Researcher: The target is a cyanobacterial chemotaxis signal transduction protein, or possibly one domain of it: MAGKLTLSSQMSELPGSPNSGNLKQFLLFGQRESLFAVDLLAVREVLFLGQQPIAPVPNTRHFVLGLTNLRGEILAVADFGRFLRTEAVDSHSVHSRILILEAPDPRDGTLVMMRMGLAVSRVQGVISVHLDRMVSSMDVGEELAPFLRGLYDWTGRLVMILDVEAIAQSEGW

The starting minibinder has 66 residues: MNLKEIFEKLYESIYEKYVEENGGKTDITEEELEKLFRKEKKKHGQDDDSIDVFWKDLIKVVKEMQ

Predicted structure:
């Protein structure tokens, strides 16, 4: 008994939609002047960065903020701004969020899901992406290229579509 | 960075502190590790429930390192 209606259950199972096979929902977020998106199904929740304690760990990569305890589960959190080698995400901004992302664990043959946090400067909403209109990423920065599914023109603006599974599987993060 | 590697780094930082505080002694016990870990986390304002969760995961990783 949940006693609640959730958009995630409604959105993930919309058999009455004639175009559900061609469209997928993505979470749109920004960092500086750039737009990014991740598959909404990979997003478990969105937290306020300034309200989530993160314990730093010495000698980790430059973009690792540290470890956080989310209701008894310890997760690593990365700063997306530092990953892009630009301004760190401002933990004092009310707009800053942590995206809790989930992907299959590549090092576990039991199909266990792994979770990680990604601190971002702002979340802008949910967009529908026509997957067949996504183009291959070319000439993007060396840091980001391995983690892109592609580029998408959304209302005249370029959106960089991230590959959450590549991020989860990467030793380079 | 994967979570296991981050916990390994956390262990290494605590181990280095133990060696510094104990005159270069390198044979830390699990009890000594837990005591130092909890001391450090309390110093940084973490509550006991959170420390317990962190410790459970840390010691699991440490035991896998042998």
């Amino acid at each position: 008994m949940a006693g609640k209606l959730t958009l995630s259950s409604q959105m993930s199972e919309l058999p009455g939609s004639p175009n559900s096979g061609n469209l997928k929902q993505f979470l749109l977020f920004g960092q500086r002047e750039s737009l990014f998106a991740v598959d909404l199904l990979a997003v478990r929740e969105v937290l306020f960065l300034g309200q989530q304690p993160i314990a730093p760990v010495p000698n980790t990569r430059h973009f690792v903020l540290g470890l956080t305890n989310l209701r008894g589960e310890i997760l690593a959190v990365a700063d997306f701004g530092r990953f892009l080698r630009t301004e760190a995400v401002d933990s004092h901004s009310v707009h800053s969020r942590i995206l809790i992302l989930e992907a299959p664990d590549p090092r576990d043959g039991t199909l266990v899901m792994m979770r990680m946090g990604l601190a971002v400067s702002r979340v802008q909403g949910v967009i529908s992406v026509h997957l067949d209109r996504m183009v291959s990423s070319m000439d993007v920065g060396e840091e980001l290229a391995p983690f892109l599914r592609g580029l998408y023109d959304w209302t005249g603006r370029l959106v960089m579509i991230l590959d959450v599974e590549a991020i989860a599987q990467s030793e380079g993060w | 960075m994967n979570l296991k590697e981050i916990f390994e780094k956390l262990y290494e930082s605590i181990y280095e502190k133990y060696v510094e505080e104990n005159g270069g002694k390198t044979d830390i016990t699990e009890e000594e590790l837990e005591k130092l870990f909890r001391k450090e986390k309390k110093k940084h304002g973490q509550d006991d429930d959170s420390i317990d969760v962190f410790w459970k995961d840390l010691i699991k990783v440490v035991k896998e390192m042998q």

Where do they meet?

Modeller: On a largely nonpolar surface of strands and loops. The binder's first helix lies against target Val57 to Thr60, Leu67 and Ile74. Its third helix meets Leu67, Asn69, Gly72 and Ile74, and its N-terminus reaches Trp173. All structures and effects here come from comparing computed models, not from measurement.

Researcher: What does the binder mutation H44E do to the strength of the complex?

Modeller: It is predicted to strengthen it greatly. His44, in the second helix, has no stable contact, whereas Glu44 grazes target Ala55 and Pro56. Binder Phe54 also gains Ala55. Such small changes do not explain so large a gain. This candidate becomes the working design.

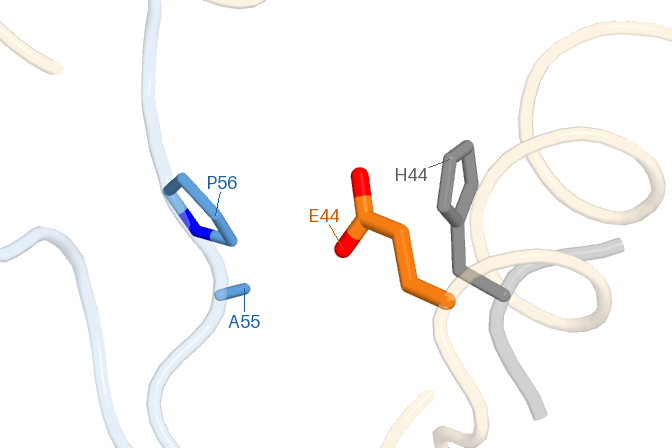
H44E beside target Ala55 and Pro56, with the old side chain gray, the new one orange and target residues blue. Throughout, dashed lines are the polar contacts of just the one model drawn; the text follows the consensus of the predictions, so the two can differ.

Researcher: Is the candidate with K41L and Q46F a tighter or a looser binder?

Modeller: Tighter, in the prediction. In the second helix, Lys41 brushes target Pro56, while Leu41 makes no lasting contact. In the following loop, Gln46 only skims target Pro53, Ile54 and Ala55, but Phe46 rests against all three. Binder Glu44 settles onto Pro56, and Met1 trades Ala76 through Ala78 for Thr60. A ring covering a nonpolar patch is a plausible cause, though the mutations are not separated. Both join the working design.

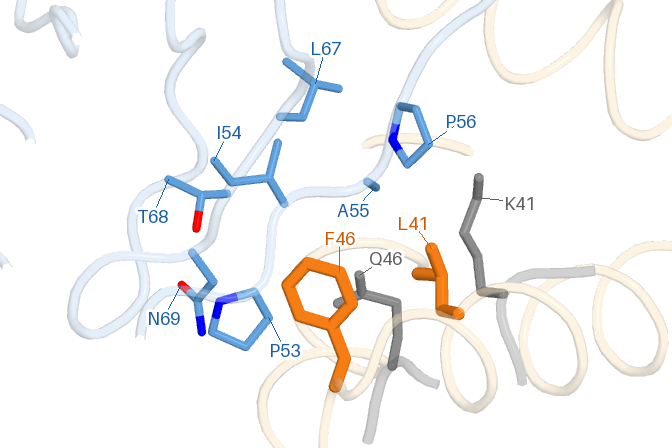
Q46F and K41L with target Pro53 to Pro56 and Leu67 to Asn69.

Researcher: Which way does M1I shift affinity?

Modeller: Neither way; predicted affinity is about unchanged. Met1 touches target Thr60, Arg61 and Trp173, with a backbone hydrogen bond to Trp173. Ile1 lacks that bond and touches Ala76, Met116 and Trp173, apparently an even exchange. Met1 stays.

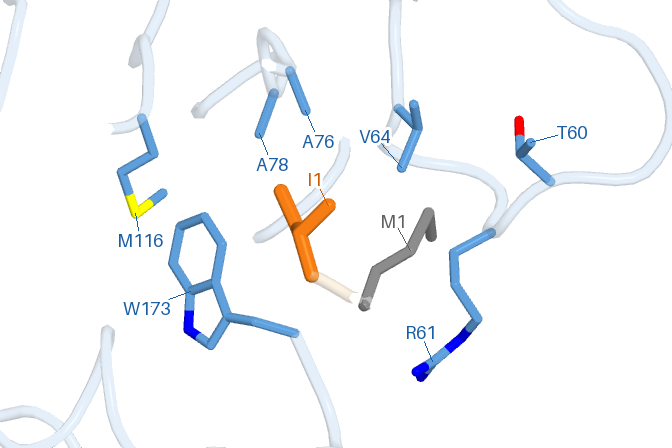
M1I with target residues including Thr60, Arg61, Ala76, Met116 and Trp173.

Researcher: What do K9Y and V53I together do to the complex?

Modeller: They weaken it in the model. In the first helix, Tyr9 keeps the contact Lys9 has with target Thr60 and adds Asn59. In the third, Ile53 meets Gly72 and Ile74 just as valine does. The contacts do not account for the loss, and neither mutation can be singled out. Both are dropped.

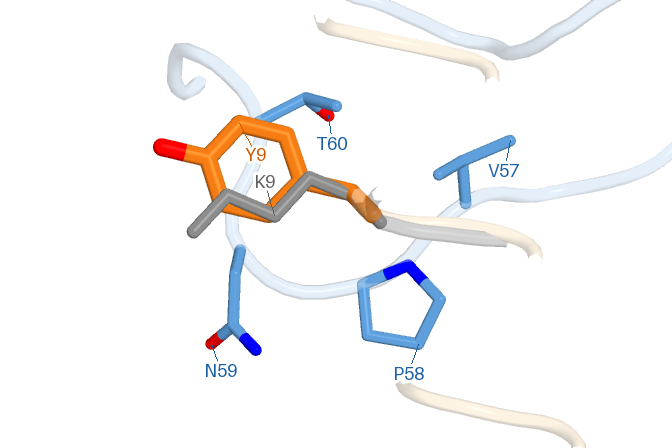
K9Y beside target Val57, Pro58, Asn59 and Thr60.

Researcher: With M1D and F46V, is binding tighter or looser?

Modeller: Predicted binding is much looser. Asp1 gives up methionine's contacts, including Trp173, and merely grazes target Arg107. Val46 keeps Ala55 but no longer reaches Pro53 or Ile54. Nonpolar contact shrinks in two places, and small gains elsewhere apparently cannot compensate. The blame cannot be divided from this candidate alone, and neither mutation is kept.

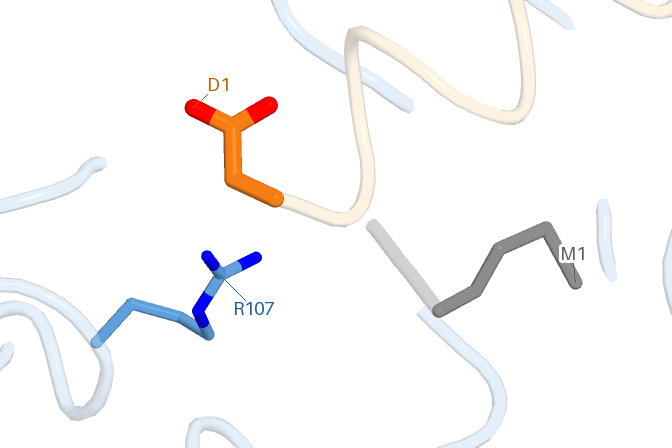
M1D near target Arg107, with the old binder overlaid on the new pose.

Researcher: In which direction does F54L move affinity?

Modeller: Sharply downward, the model predicts. From the third helix, Phe54 spans target Ala55, Leu67, Thr68 and Ile74. Leucine reaches only Leu67 and Ile74. It is still hydrophobic, but probably too small to fill the space the ring occupies. Phe54 stays.

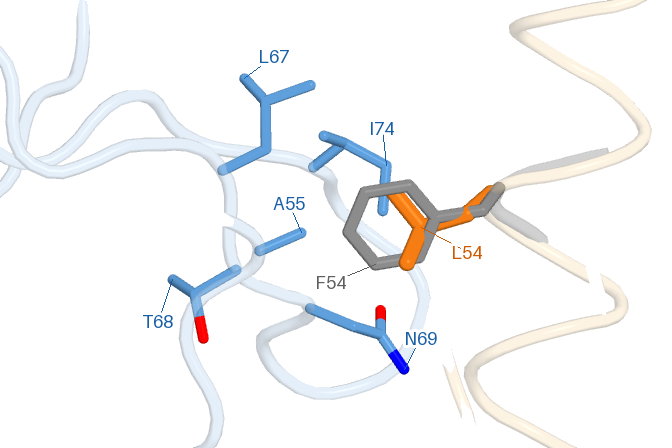
F54L among target Ala55, Leu67, Thr68, Asn69 and Ile74.

Researcher: How does F7L affect the strength of the complex?

Modeller: No notable effect is predicted. Phe7, in the first helix, touches target Leu67 and Ile74, and Leu7 keeps only Leu67. Binder Leu3 picks up Ile74, which may make up the difference. The working design keeps Phe7.

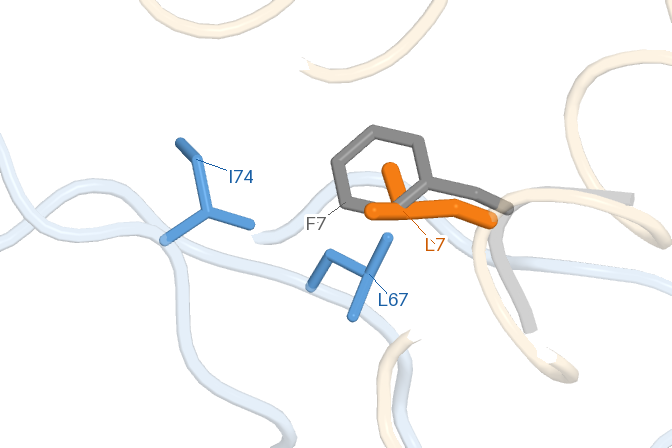
F7L beside target Leu67 and Ile74.

Researcher: Is the E44H candidate tighter or looser than the working design?

Modeller: Neither; its predicted affinity is about level. Both side chains lie against target Pro56. This reverses the earlier mutation without undoing its gain, so glutamate does not look essential once Leu41 and Phe46 are present. Glu44 is retained.

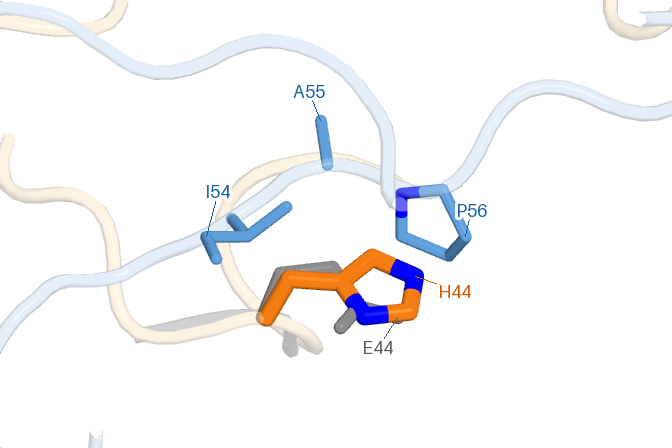
E44H beside target Ile54, Ala55 and Pro56.

Researcher: Where does N2Y take affinity?

Modeller: It is expected to stay about where it is. Asn2, in the N-terminal loop, just brushes target Arg107. Tyr2 contacts Arg107, Met114 and Trp173 and hydrogen-bonds to the backbones of Ala76 and Arg115. However, binder Met1 loses Thr60 and its backbone bond to Trp173, which may cancel the benefit. Asn2 stays.

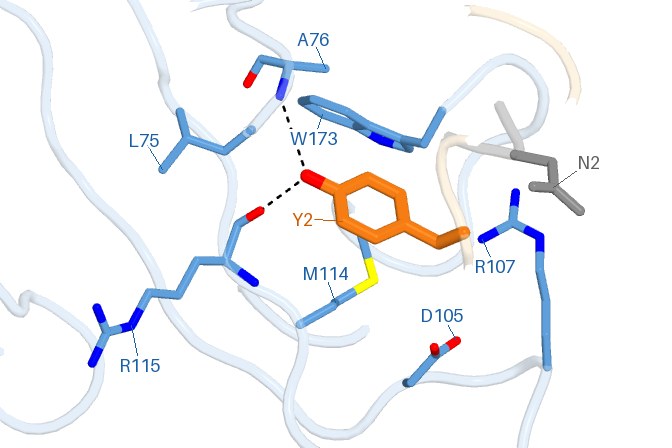
N2Y with target residues including Ala76, Arg107, Met114, Arg115 and Trp173, the old binder overlaid on the new pose.

Researcher: What does F46M do to the complex?

Modeller: The prediction is a weaker complex. Methionine reaches the same target residues, Pro53, Ile54 and Ala55, so the contacts alone give no reason. A flexible chain may cover them less well than a flat, rigid ring. Phe46 stays.

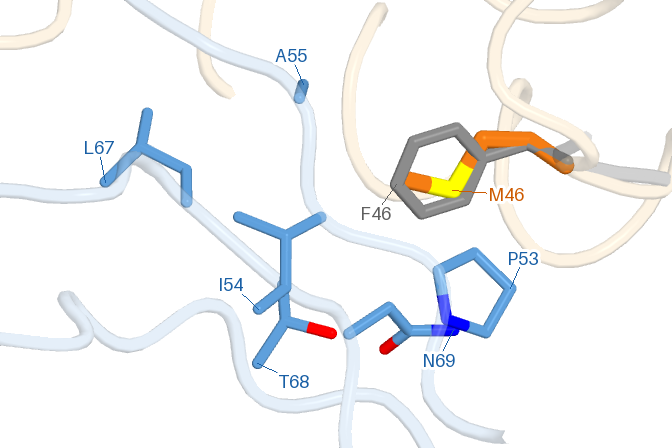
F46M with target Pro53 to Ala55 and Leu67 to Asn69.

Researcher: Does F46V alone give a tighter or a looser binder?

Modeller: A looser one, as modelled, and it is not kept. Valine holds Ala55 but loses Pro53 and Ile54, again suggesting that this patch prefers a broad side chain. Binder Met1 also shifts and loses its backbone bond to Trp173. The drop is smaller than with M1D included, so Asp1 probably carries its own cost.

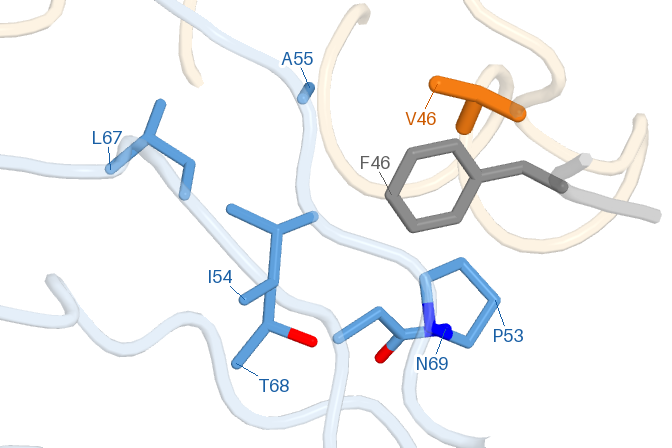
F46V with target Pro53 to Ala55 and Leu67 to Asn69.

Researcher: Which way does M1P move affinity?

Modeller: Upward; predicted affinity rises. Pro1 leaves target Thr60 and Arg61 and nestles against Ala76, Met116, Ala168 and Trp173. Binder Asn2 takes over the backbone bond to Trp173, Leu3 gains Ala76, and Lys9 hydrogen-bonds to the Asn59 backbone. Isoleucine reaches much of this pocket without a gain, so proline's compact ring and the preserved backbone bond may be what matters. This becomes the working design.

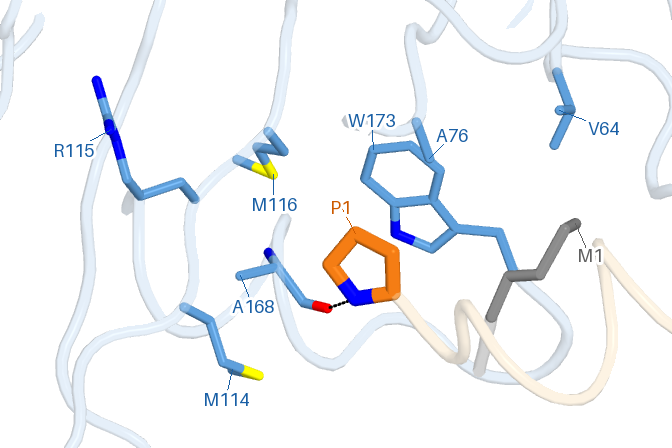
M1P with target residues including Ala76, Met116, Ala168 and Trp173.

Researcher: What happens to the strength of the complex with G45K and F54Y?

Modeller: It falls greatly in the prediction. Loop residue Gly45 skims target Pro53, while Lys45 has no stable contact. Tyr54 keeps phenylalanine's partners and hydrogen-bonds to the backbones of Leu67 and Asn69. But the binder shifts, and its Lys9 loses the bond to Asn59, Phe46 loses Thr68, and Ser50 loses close contact with Asn69. Making room for the hydroxyl or losing glycine's flexibility could be responsible. Neither mutation is kept.

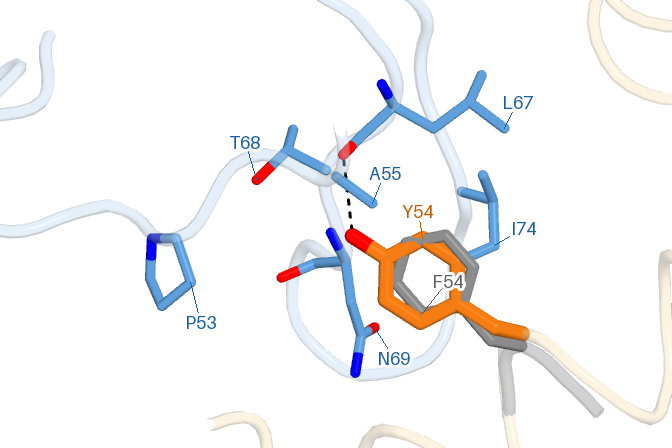
F54Y with target Pro53, Ala55, Leu67 to Asn69 and Ile74.

Researcher: Does V53N make binding tighter or looser?

Modeller: Neither, according to the model. Val53 touches target Gly72 and Ile74. Asparagine keeps Gly72 and exchanges Ile74 for a hydrogen bond to Asn69, seemingly of similar value. Val53 stays.

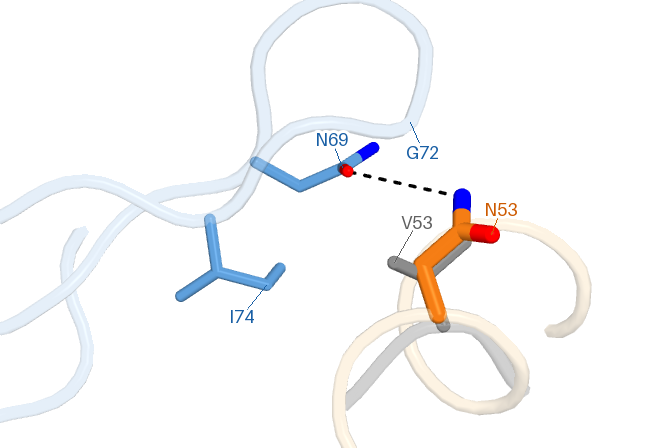
V53N beside target Asn69, Gly72 and Ile74.

Researcher: In which direction does I6L shift affinity?

Modeller: Computed affinity hardly moves. Ile6, in the first helix, meets target Val57, Thr60 and Leu67. Leu6 keeps only Leu67, and binder Leu10 loses Val57 too. The contacts do not explain why this costs so little. Ile6 stays.

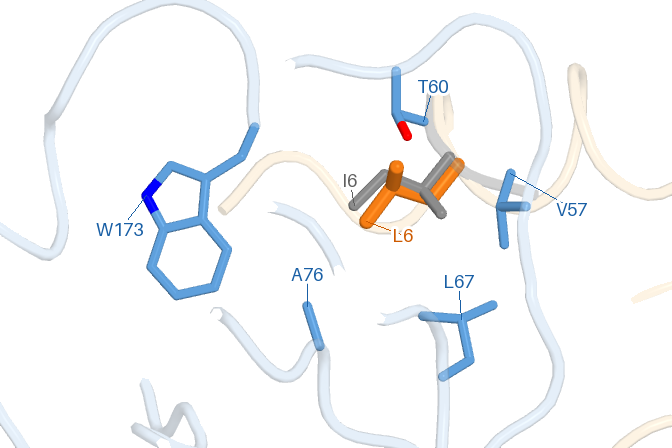
I6L with target Val57, Thr60, Leu67, Ala76 and Trp173.

Researcher: What does P1S do to the complex?

Modeller: It is predicted to weaken it. Serine hydrogen-bonds to target Arg107 but abandons Ala76, Met116, Ala168 and Trp173, and binder Leu3 slips from Ala76 to Leu75. An exposed polar bond is probably a poor substitute for filling a nonpolar pocket. Pro1 stays.

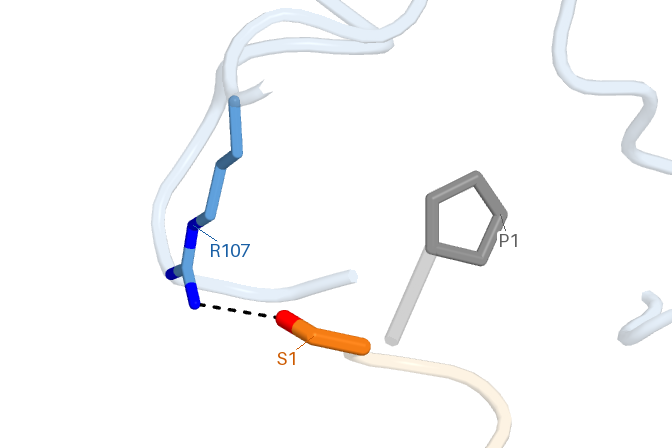
P1S near target Arg107, with the old binder overlaid on the new pose.

Researcher: Which design comes out best overall?

Modeller: The one carrying M1P, K41L, H44E and Q46F: PNLKEIFEKLYESIYEKYVEENGGKTDITEEELEKLFRKELKKEGFDDDSIDVFWKDLIKVVKEMQ

It is predicted to bind far better than the start, with a confidently modelled interface.

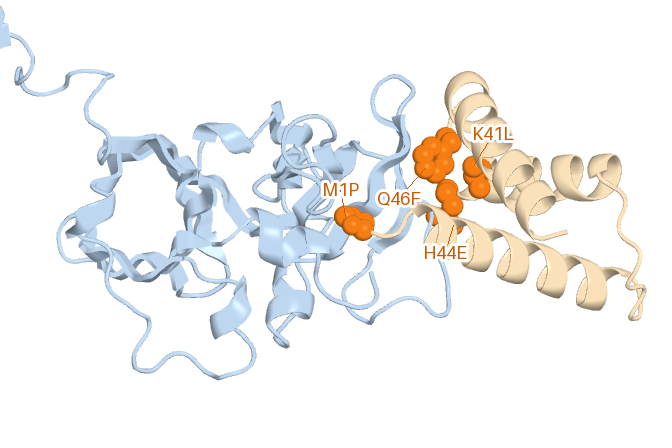
The final complex, with the target pale blue, the binder pale orange and side chains that differ from the start as orange spheres.

Researcher: What does this target want from a binder?

Modeller: The predictions favor well-fitted nonpolar side chains at three binder positions. Phe54 spans target Ala55, Leu67, Thr68 and Ile74, and Phe46 covers Pro53 to Ala55. Pro1 fills the pocket by Met116 and Trp173, with Asn2 supplying a backbone hydrogen bond.

Other binder positions are more forgiving. Leucine is tolerated at 6 or 7, both facing target Leu67, as are tyrosine at 2, histidine at 44 in the improved background, and asparagine at 53.

The predictions argue against leucine at 54, methionine or valine at 46, and serine or probably aspartate at 1. They also disfavor K9Y with V53I and G45K with F54Y, though only as pairs. Added hydrogen bonds do not reliably help, so the models favor keeping the nonpolar patches covered first.